Researcher: The target is the SOS response-associated peptidase family protein from Sphingomonas, and the binder is a minibinder of 84 residues.

Target sequence: MRRWSCPGPTGKPVYNFRSEGRTFDSGRVLIVADGFYEFTDPPPVEGAPKKRPKSKWLFTMPDRPFFCIAGLLRNDATVGEAYTMLTTSPGPDIAPYHDRQIVVLGRADWAKWLNPAVPAGDILRPAPAGTLKVTQVR

Starting binder, the first parent sequence: QEYEPTSSIIRPLKNPEDAIKALEEILKVPEDAYIIFPGSDNGGFFPVYGREGIKRVFHPNDDDDDDELAKKYEKAFKEALKKQ

Co-folded model of the target and the binder:
Amino acid sequence: MRRWSCPGPTGKPVYNFRSEGRTFDSGRVLIVADGFYEFTDPPPVEGAPKKRPKSKWLFTMPDRPFFCIAGLLRNDATVGEAYTMLTTSPGPDIAPYHDRQIVVLGRADWAKWLNPAVPAGDILRPAPAGTLKVTQVR
Amino acid sequence: QEYEPTSSIIRPLKNPEDAIKALEEILKVPEDAYIIFPGSDNGGFFPVYGREGIKRVFHPNDDDDDDELAKKYEKAFKEALKKQ
């Protein structure tokens, strides 16, 4: 399965899709993970090299061995069958690290997201504080 | 302009045993489902559409490590679905 492409400076496909105001009547998928990474620039330090490795942050659900991310599977006219991760504005756990958030689904929301009769807006929301644990791993 | 660059990199499940446990839990949900198991660089997956279908999933870059993982998951999922 190909990822949905959006042209970027590196030429590699990069896939997130802003979910606000959309219904997603078909193609809803669960994307399985046990965590995800976000990256930030390291703080400025006098005398440090201009180009330093990004800080790497691991986000996990503290009460589960794995979780699901809300995704969309579509047959795109340009790239064919592909999936994307849906995003919202960031919740409190993500906001210090990134200005968007992939939608993490707790166990109770898996069936709701897969059911097209459940409005997407009831599910695709920023996660409340405490949903994700953050650990710096680089 | 709904598409955006992603910085978010999924940490995939480490092995097929964990993927089977995840699949078995998700299949308790009564809806037919497409379930994606990402590989490296957010690629490589097995769609599962209820108990009737497993489609071959391509990693977009044909990475050998992700392709081998996809084959292991496909085999394991087919075996798990036979027990359903």
């Amino acid at each position: 399965m190909r990822r949905w492409s959006c042209p970027g400076p590196t030429g590699k496909p990069v896939y997130n899709f802003r979910s606000e105001g959309r219904t997603f009547d078909s193609g809803r998928v669960l994307i399985v993970a046990d965590g995800f990474y976000e990256f930030t620039d390291p703080p400025p330090v006098e005398g440090a090299p201009k180009k330093r490795p990004k800080s790497k942050w691991l986000f996990t659900m503290p009460d589960r061995p794995f979780f699901c991310i809300a995704g969309l599977l579509r047959n795109d006219a340009t790239v064919g069958e592909a999936y994307t991760m849906l995003t919202t504005s960031p919740g409190p756990d993500i906001a210090p690290y990134h200005d968007r958030q992939i939608v993490v689904l707790g166990r109770a929301d898996w069936a709701k997201w897969l059911n097209p009769a459940v409005p997407a807006g009831d599910i695709l929301r920023p996660a409340p504080a405490g949903t994700l644990k953050v650990t710096q791993v680089r | 302009q709904e598409y955006e660059p992603t910085s978010s990199i999924i940490r995939p499940l480490k092995n097929p045993e964990d993927a089977i446990k995840a699949l078995e839990e998700i299949l308790k949900v009564p809806e037919d489902a497409y379930i994606i198991f990402p590989g490296s660089d957010n690629g490589g997956f097995f769609p599962v559409y209820g108990r009737e279908g497993i489609k071959r999933v391509f990693h977009p870059n044909d990475d050998d490590d992700d392709d081998e993982l996809a084959k292991k998951y496909e085999k394991a999922f087919k075996e798990a679905l036979k027990k359903q």

The structures and binding effects discussed here are all computed estimates, and only experiments could confirm them. First, A22H/F45Y/F58M: is this design expected to keep, gain or lose binding to the target?

Modeller: It is likely to lose binding. In the parent sequence, the binder's Ala22, on helix 1, packs against the target's Phe66, and His22 still does. Phe45, on strand 4, rests on the target's Met1 and Tyr83; Tyr45 keeps Tyr83, swaps Met1 for Pro9 and adds a backbone hydrogen bond with Trp4. Phe58, on strand 5, covers Met1, whereas Met58 has no lasting contact. The whole pose also moves, and the binder's Glu25 loses its salt bridge with Arg64 and its packing on Trp110. Less aromatic cover over Met1 may contribute, but three substitutions together can't be ranked. The parent sequence stays.

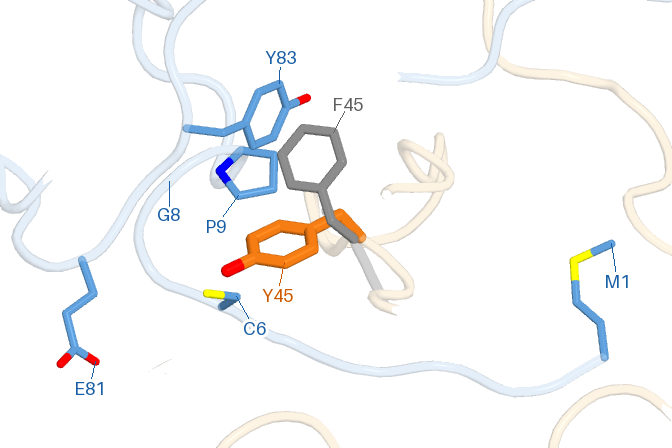
Close-up of F45Y, with the old side chain in gray, the new one in orange and target residues including Met1, Pro9 and Tyr83 in blue. The close-ups each come from a single predicted structure, whose polar contacts are dashed; only those that persist from model to model count as bonds in the text.

Researcher: Where does P5L/I35E/P60R stand relative to the parent sequence in predicted binding?

Modeller: Far behind it, by the predictions. None of the three original residues is a major contact: Pro5 sits near the target's Val14, Ile35 near Leu30 and Val32, and Pro60 near Met1 and Arg3. For the new design the model can't settle on a trustworthy placement, so there are no new contacts to interpret. Glu35 would put a charge beside two greasy target residues, which is one possible cost, but the trio doesn't show which substitution matters. The parent sequence is unchanged.

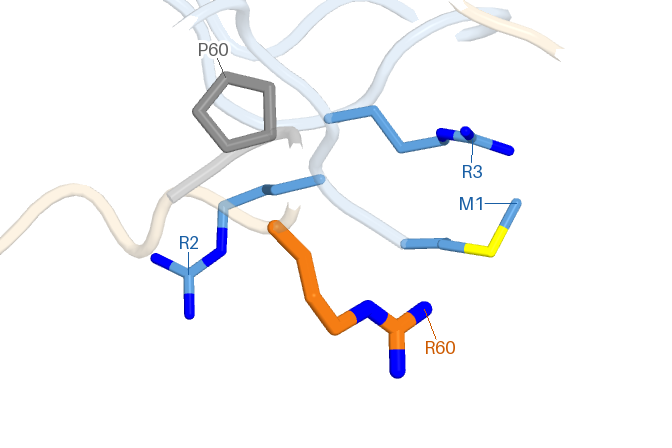
Close-up of P60R, with the target's Met1, Arg2 and Arg3.

Researcher: What is the impact of F37L on the predicted binding strength?

Modeller: Predicted strength is essentially unaffected. Phe37 lies on strand 3 and packs against the target's Val32. Leu37 does the same, and the binder's Glu31 picks up a contact with Ala111. Both side chains are nonpolar, so either probably suits Val32. The substitution isn't carried forward.

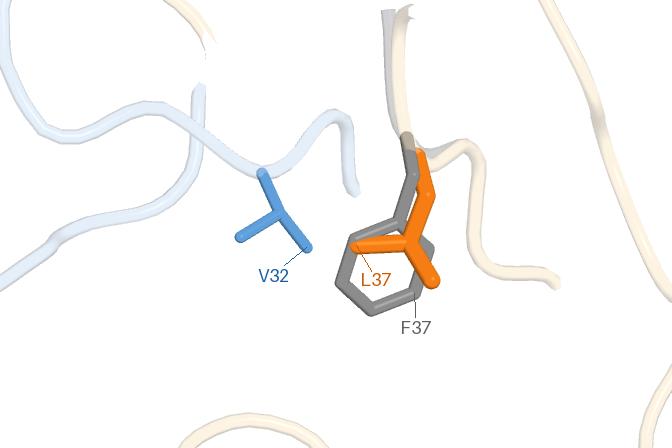
Close-up of F37L beside the target's Val32.

Researcher: I need a binder predicted to be at least as good as the parent sequence. Does I9T clear that bar?

Modeller: Yes, it is predicted to match it. Ile9, on strand 2, pairs with the target's Tyr37 through a backbone hydrogen bond and packs on Tyr37 and Phe39. Thr9 keeps the backbone bond and the Tyr37 contact but gives up Phe39. Elsewhere, the binder's Arg56 gains a salt bridge with the target's Glu81, which may offset that loss. A tie doesn't replace the parent sequence, so Ile9 stays.

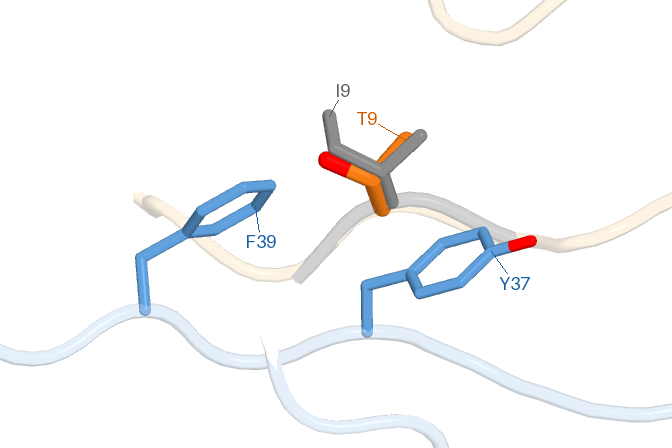
Close-up of I9T, with the target's Tyr37 and Phe39.

Researcher: Is E2A expected to keep, gain or lose binding?

Modeller: It is likely to keep it. Glu2, in the loop before strand 1, forms a salt bridge with the target's Arg22, packs on Phe17 and shares a backbone hydrogen bond with Arg18. Ala2 loses everything to Arg22 but retains the other two contacts. The salt bridge therefore seems to add little in the predictions. Glu2 remains in the parent sequence.

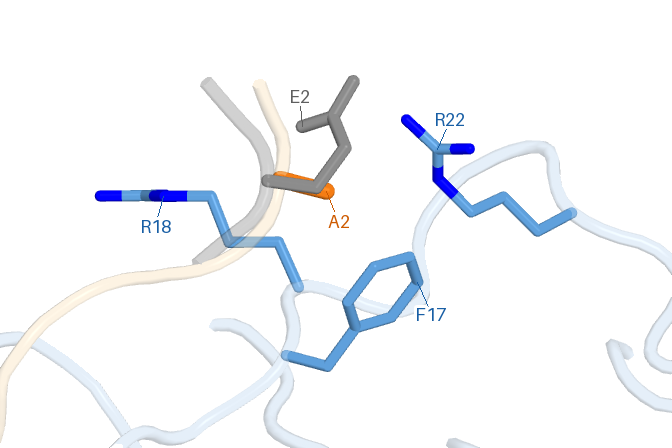
Close-up of E2A, with the target's Phe17, Arg18 and Arg22.

Researcher: Where does Y34E/N42G/P60F stand against the parent sequence?

Modeller: It is predicted to be far behind. Tyr34, on strand 3, packs on the target's Val29 and Leu73 and has a backbone hydrogen bond with Leu30. Glu34 keeps the backbone bond and Val29 but loses Leu73. Asn42 and Pro60 start with only slight contacts, Asn42 near Arg3 and Pro60 near Met1 and Arg3; Gly42 and Phe60 have none that last. The pose shifts too, costing the binder's Glu25 its salt bridges with Arg64 and Arg107, while nearby helix residues make new contacts with Phe66, Arg107 and Trp110. A charge replacing an aromatic ring beside Leu73 looks unfavorable, though the blame can't be divided among the three. The parent sequence stands.

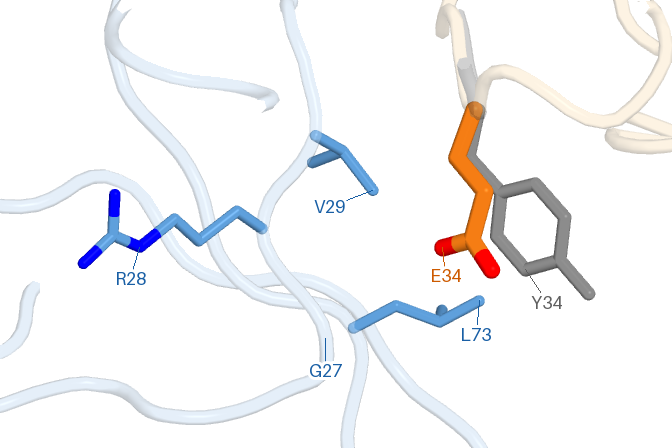
Close-up of Y34E, with the target's Val29 and Leu73 among the residues drawn.

Researcher: What does T6L do to the predicted binding strength?

Modeller: It leaves it about the same. Thr6, in the loop after strand 1, packs on the target's Val14, Tyr15 and Asn16 and hydrogen-bonds to Asn16. Leu6 holds only Val14, and the neighboring Ser7 loses its hydrogen bond to Glu38. Greasy contact with Val14 may partly compensate for the lost polar ones. Thr6 stays in the parent sequence.

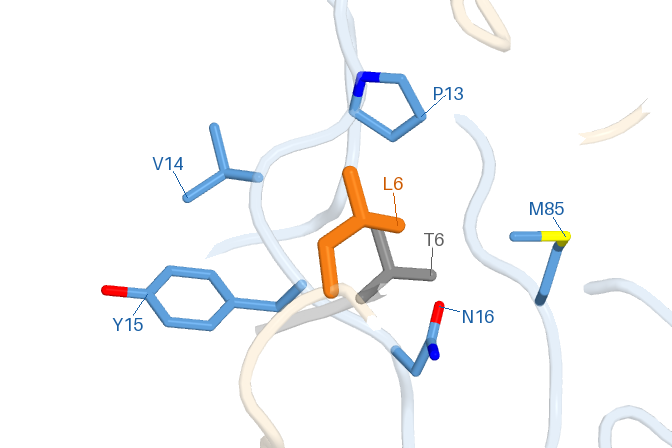
Close-up of T6L, with the target's Val14, Tyr15 and Asn16 among the residues drawn.

Researcher: Does T6S/S8T/I9E meet the bar of at least matching the parent sequence?

Modeller: Yes, and it is predicted to surpass it. Ser6 keeps Thr6's packing and its hydrogen bond to Asn16, and adds a hydrogen bond to Arg3 and a backbone one with Val14. Ser8 had only a hydrogen bond to the target's Glu38; Thr8 keeps it, packs on Phe36, Glu38, Met85 and Ile102, and gains a hydrogen bond to Arg3 from its backbone. Glu9 preserves Ile9's contacts with Tyr37 and Phe39 and adds a salt bridge with the target's Lys56. That pairing of opposite charges is a plausible benefit, but the gain belongs to the set. All three substitutions are carried forward in the new parent sequence.

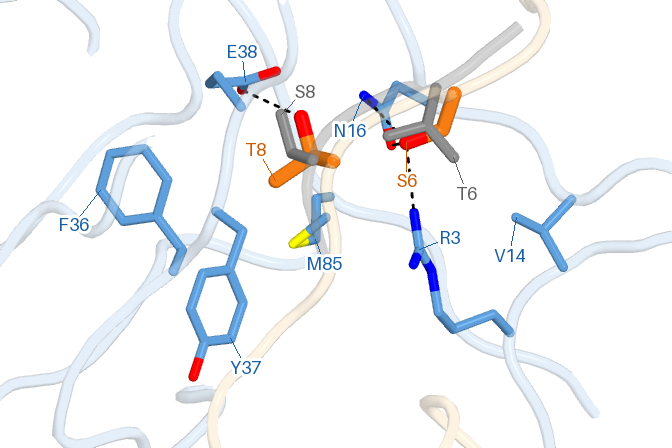
Close-up of T6S and S8T, with the target's Arg3, Val14, Asn16 and Glu38 among the residues drawn.

Researcher: With those three in place, is P47A expected to keep, gain or lose binding?

Modeller: It is likely to keep it. Position 47 is on strand 4, and in this parent sequence neither Pro47 nor Ala47 has a lasting target contact. The model does lose the salt bridge between the binder's Glu9 and the target's Lys56, along with a backbone hydrogen bond between the binder's Gly44 and Met1. Neither loss changes the overall prediction much. Pro47 is retained.

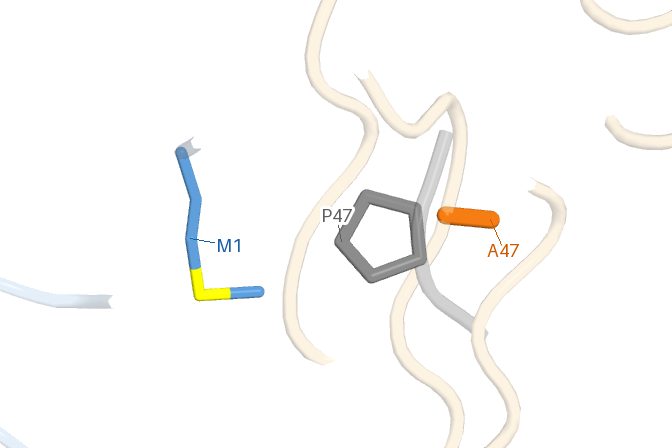
Close-up of P47A, with the target's Met1.

Researcher: Where does Y3W/E9L/F37I stand relative to the parent sequence?

Modeller: Behind it, according to the predictions. Tyr3, on strand 1, packs on the target's Trp4, Tyr15, Phe17 and Thr84; Trp3 keeps all four and adds Arg74. Leu9 retains Glu9's contacts with Tyr37 and Phe39 but can't form the salt bridge with the target's Lys56. Ile37 has a weaker hold on Val32 than Phe37. Some helix 1 packing by the binder's Ile26 and Val29 also disappears. Losing the charge at position 9 may matter, but this combination can't isolate it. None of the three is kept.

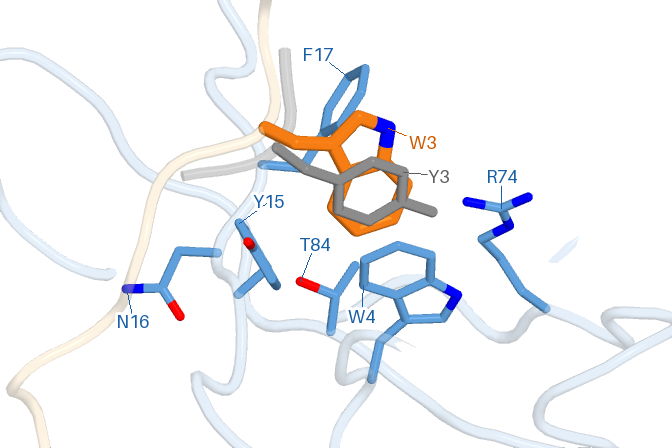
Close-up of Y3W, with the target's Trp4, Tyr15, Phe17, Arg74 and Thr84 among the residues drawn.

Researcher: What is the impact of L13M/N42R/R56K on predicted binding strength?

Modeller: Predicted strength decreases. Leu13, in the loop after strand 2, packs on the target's Val32, Asp34 and Phe66; Met13 keeps these and adds Ala33. Asn42 has slight contact with Arg3 and Tyr83, which Arg42 loses. On strand 5, the binder's Arg56 has a salt bridge with Glu81 that Lys56 doesn't reproduce. The binder's Glu9 also loses its salt bridge with the target's own Lys56. Fewer charge pairs could explain the drop, though P47A loses that Glu9 bridge at no clear cost. The parent sequence stays.

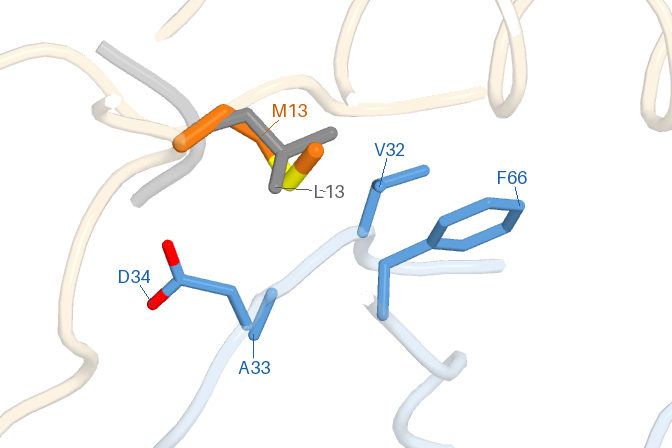
Close-up of L13M, with the target's Val32, Ala33, Asp34 and Phe66.

Researcher: Does E31H at least match the parent sequence?

Modeller: Yes, it is predicted to match it. Glu31, in the loop after helix 1, packs on the target's Ala111, Leu114 and Asn115. His31 keeps Ala111 and Asn115 but not Leu114. Glu31 has no charge partner here, so losing its negative charge probably costs little. Glu31 remains.

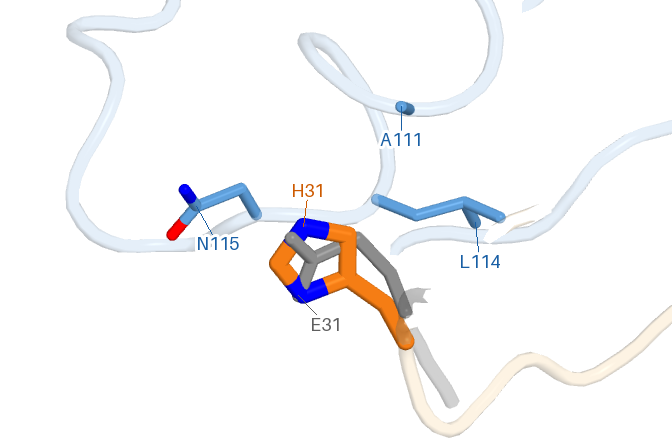
Close-up of E31H, with the target's Ala111, Leu114 and Asn115.

Researcher: Is E4V expected to keep, gain or lose binding?

Modeller: It is likely to keep it, which the contacts alone wouldn't suggest. Glu4, on strand 1, has salt bridges with the target's Arg18 and Arg100, packs on Arg18 and shares a backbone hydrogen bond with Asn16. Val4 keeps the backbone bond and the packing but can't form either salt bridge. The backbone pairing may be the more important part. Glu4 stays in the parent sequence.

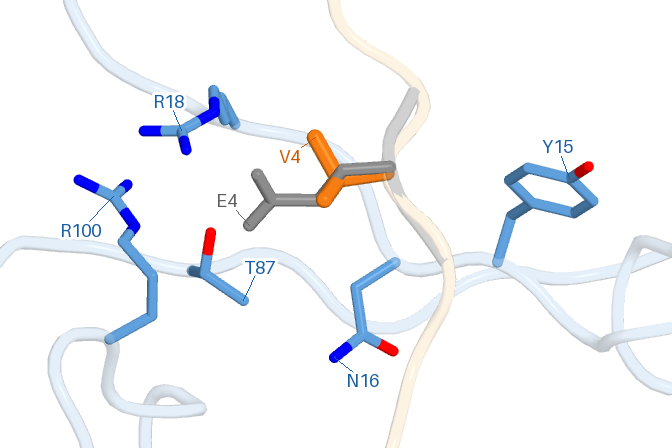
Close-up of E4V, with the target's Asn16, Arg18 and Arg100 among the residues drawn.

Researcher: Where does H59F stand relative to the parent sequence?

Modeller: Ahead of it, by prediction. Position 59 is on strand 5, and neither His59 nor Phe59 has a lasting contact with the target. The model even loses contacts elsewhere: the binder's Ile26 with Phe66 and Cys68, and Gly44 with Met1. The interface therefore doesn't explain the gain; an effect within the binder is possible but not shown. Phe59 joins the parent sequence.

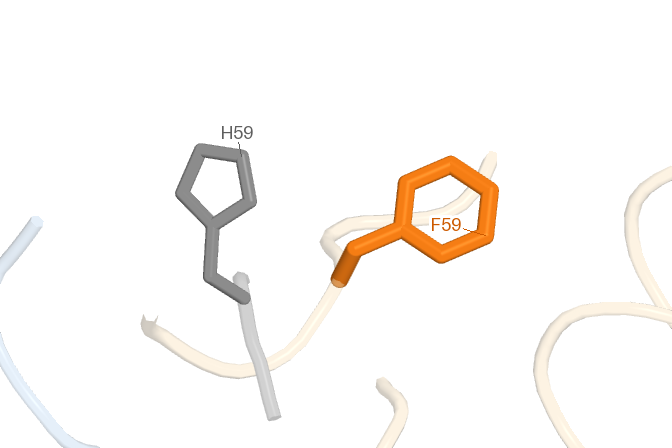
Close-up of H59F, where no target residue is near enough to be drawn.

Researcher: What does A33W do to predicted binding strength?

Modeller: It decreases it by a large margin. Ala33 sits in the loop leading into strand 3 and packs on the target's Leu114. Trp33 touches Leu114 as well, and the binder's Glu4 gains packing on Asn16, so the listed contacts don't account for the fall. Trp is far bulkier than Ala, and this spot may lack room for it. Ala33 stays.

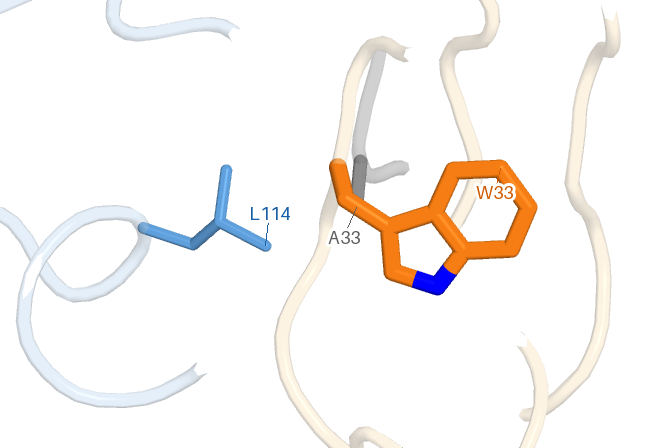
Close-up of A33W, with the target's Leu114.

Researcher: Does E31R clear the bar set by the parent sequence?

Modeller: Yes, it is predicted to match it. In this parent sequence Glu31 has only a marginal contact with the target's Leu114, while Arg31 packs on Leu114 and Asn115. The binder's Ile26 also gains Phe66 and Cys68, and Phe45 gains Met1. These extra contacts bring no clear predicted benefit. With His31 also level, the position appears tolerant of different charges. Glu31 is kept.

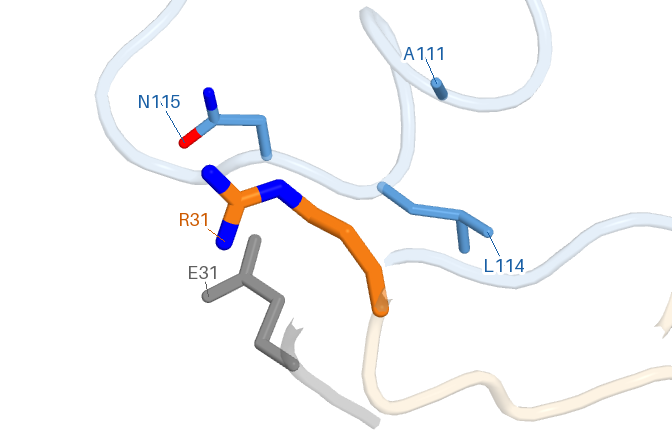
Close-up of E31R, with the old binder laid onto the new pose and the target's Ala111, Leu114 and Asn115 drawn.

Researcher: Is P60E expected to keep, gain or lose binding?

Modeller: It is likely to lose binding. Pro60, on strand 5, has no lasting target contact in this parent sequence, and Glu60 has none either. The contacts offer no explanation. Proline restricts the backbone more than other residues do, so its replacement may affect the binder's own shape. Pro60 stays.

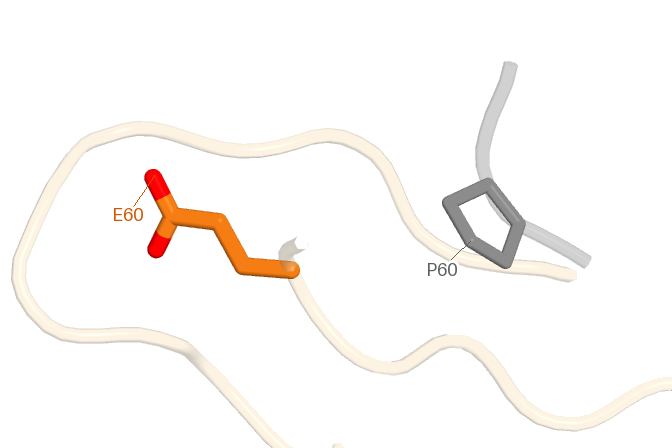
Close-up of P60E, with the old binder laid onto the new pose and no target residue near enough to be drawn.

Researcher: Where does N61V stand relative to the parent sequence?

Modeller: It is predicted to be ahead. Position 61, also on strand 5, has no lasting target contact as Asn or as Val. Elsewhere, the binder's Ile26 gains packing on Phe66 and Cys68 and Phe45 gains Met1, while Ile36 loses Ile31. E31R brings the same gains yet only ties, so they are not a sufficient explanation. Val61 is carried forward.

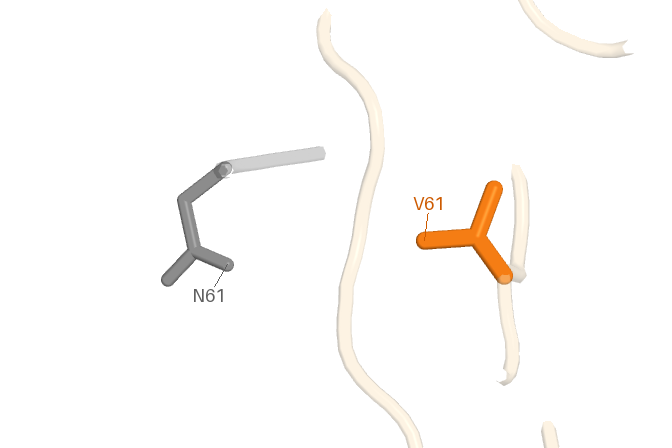
Close-up of N61V, with the old binder laid onto the new pose and no target residue near enough to be drawn.

Researcher: What is the impact of R11K on predicted binding strength?

Modeller: Predicted strength decreases. Arg11, on strand 2, has a salt bridge with the target's Asp34, backbone hydrogen bonds with Asp34 and Gly35, and packing on Asp34, Gly35, Tyr37 and Leu58. Lys11 keeps every one of these, so the contact pattern doesn't explain the loss. Both residues are positively charged, but Arg has the larger charged group, which may suit this site better. Arg11 stays.

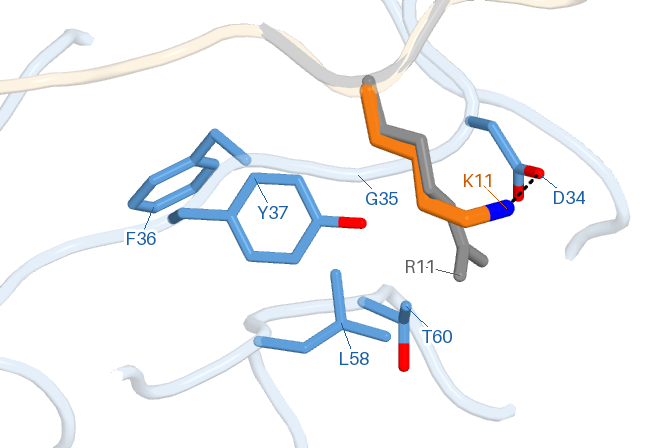
Close-up of R11K, with the target's Asp34, Gly35, Tyr37 and Leu58 among the residues drawn.

Researcher: Which sequence is the overall best, and what does it carry?

Modeller: The best is the parent sequence that R11K is compared with. It differs from the starting binder by T6S, S8T, I9E, H59F and N61V, and is predicted to bind far better than that start.

Final sequence: QEYEPSSTEIRPLKNPEDAIKALEEILKVPEDAYIIFPGSDNGGFFPVYGREGIKRVFFPVDDDDDDELAKKYEKAFKEALKKQ

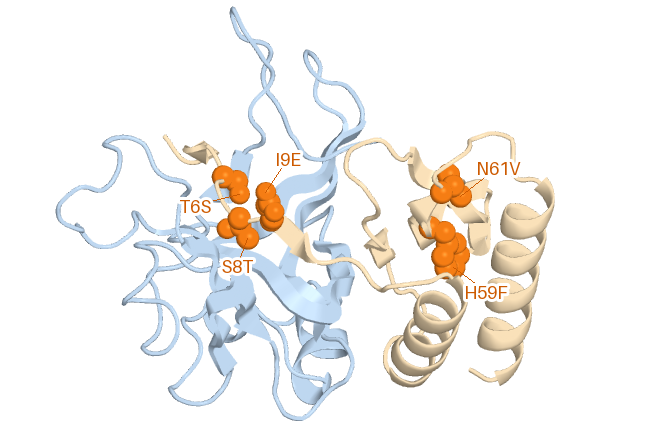
The whole final complex, with the target in pale blue, the binder in pale orange and the side chains that differ from the start as orange spheres.

Researcher: What does this target want from a binder?

Modeller: The predictions favor an edge of binder strand paired with the target through backbone hydrogen bonds, with side chains matched to what lies beside it. At position 11, facing Asp34, they favor Arg over Lys. Position 9 lies by Tyr37, Phe39 and Lys56. Glu can serve all three and belongs to the improved trio, although Thr ties with the original Ile. Small hydroxyl residues at 6 and 8 fit the polar surroundings of Arg3, Asn16 and Glu38, but their separate contributions are unknown, and Leu6 ties with Thr6.

Nonpolar side chains suit the greasy patches. Phe or Leu at 37 serves Val32. Tyr34, Phe45 and Phe58 cover Val29, Met1, Leu73 and Tyr83 between them, and the designs that replace them do worse, though always with other substitutions present. On helix 1, Ile26 meets Phe66, Cys68 and Trp110, while Glu25 faces Arg64 and Arg107. Glu25 is never substituted itself, but it loses salt bridges in both designs whose pose shifts, so it seems worth keeping.

Other places are more forgiving: Ala2, Val4, and His or Arg at 31 all hold level. A salt bridge at the edge is therefore no guarantee of a predicted gain.

The predictions advise against Trp at 33, where a small residue is favored, and against Glu in place of Pro60. Arg60 and Phe60 also appear only in designs that do far worse, each alongside other substitutions. Finally, Phe59 and Val61 improve the prediction without touching the target, so positions away from the interface deserve attention too, even when the contacts can't say why.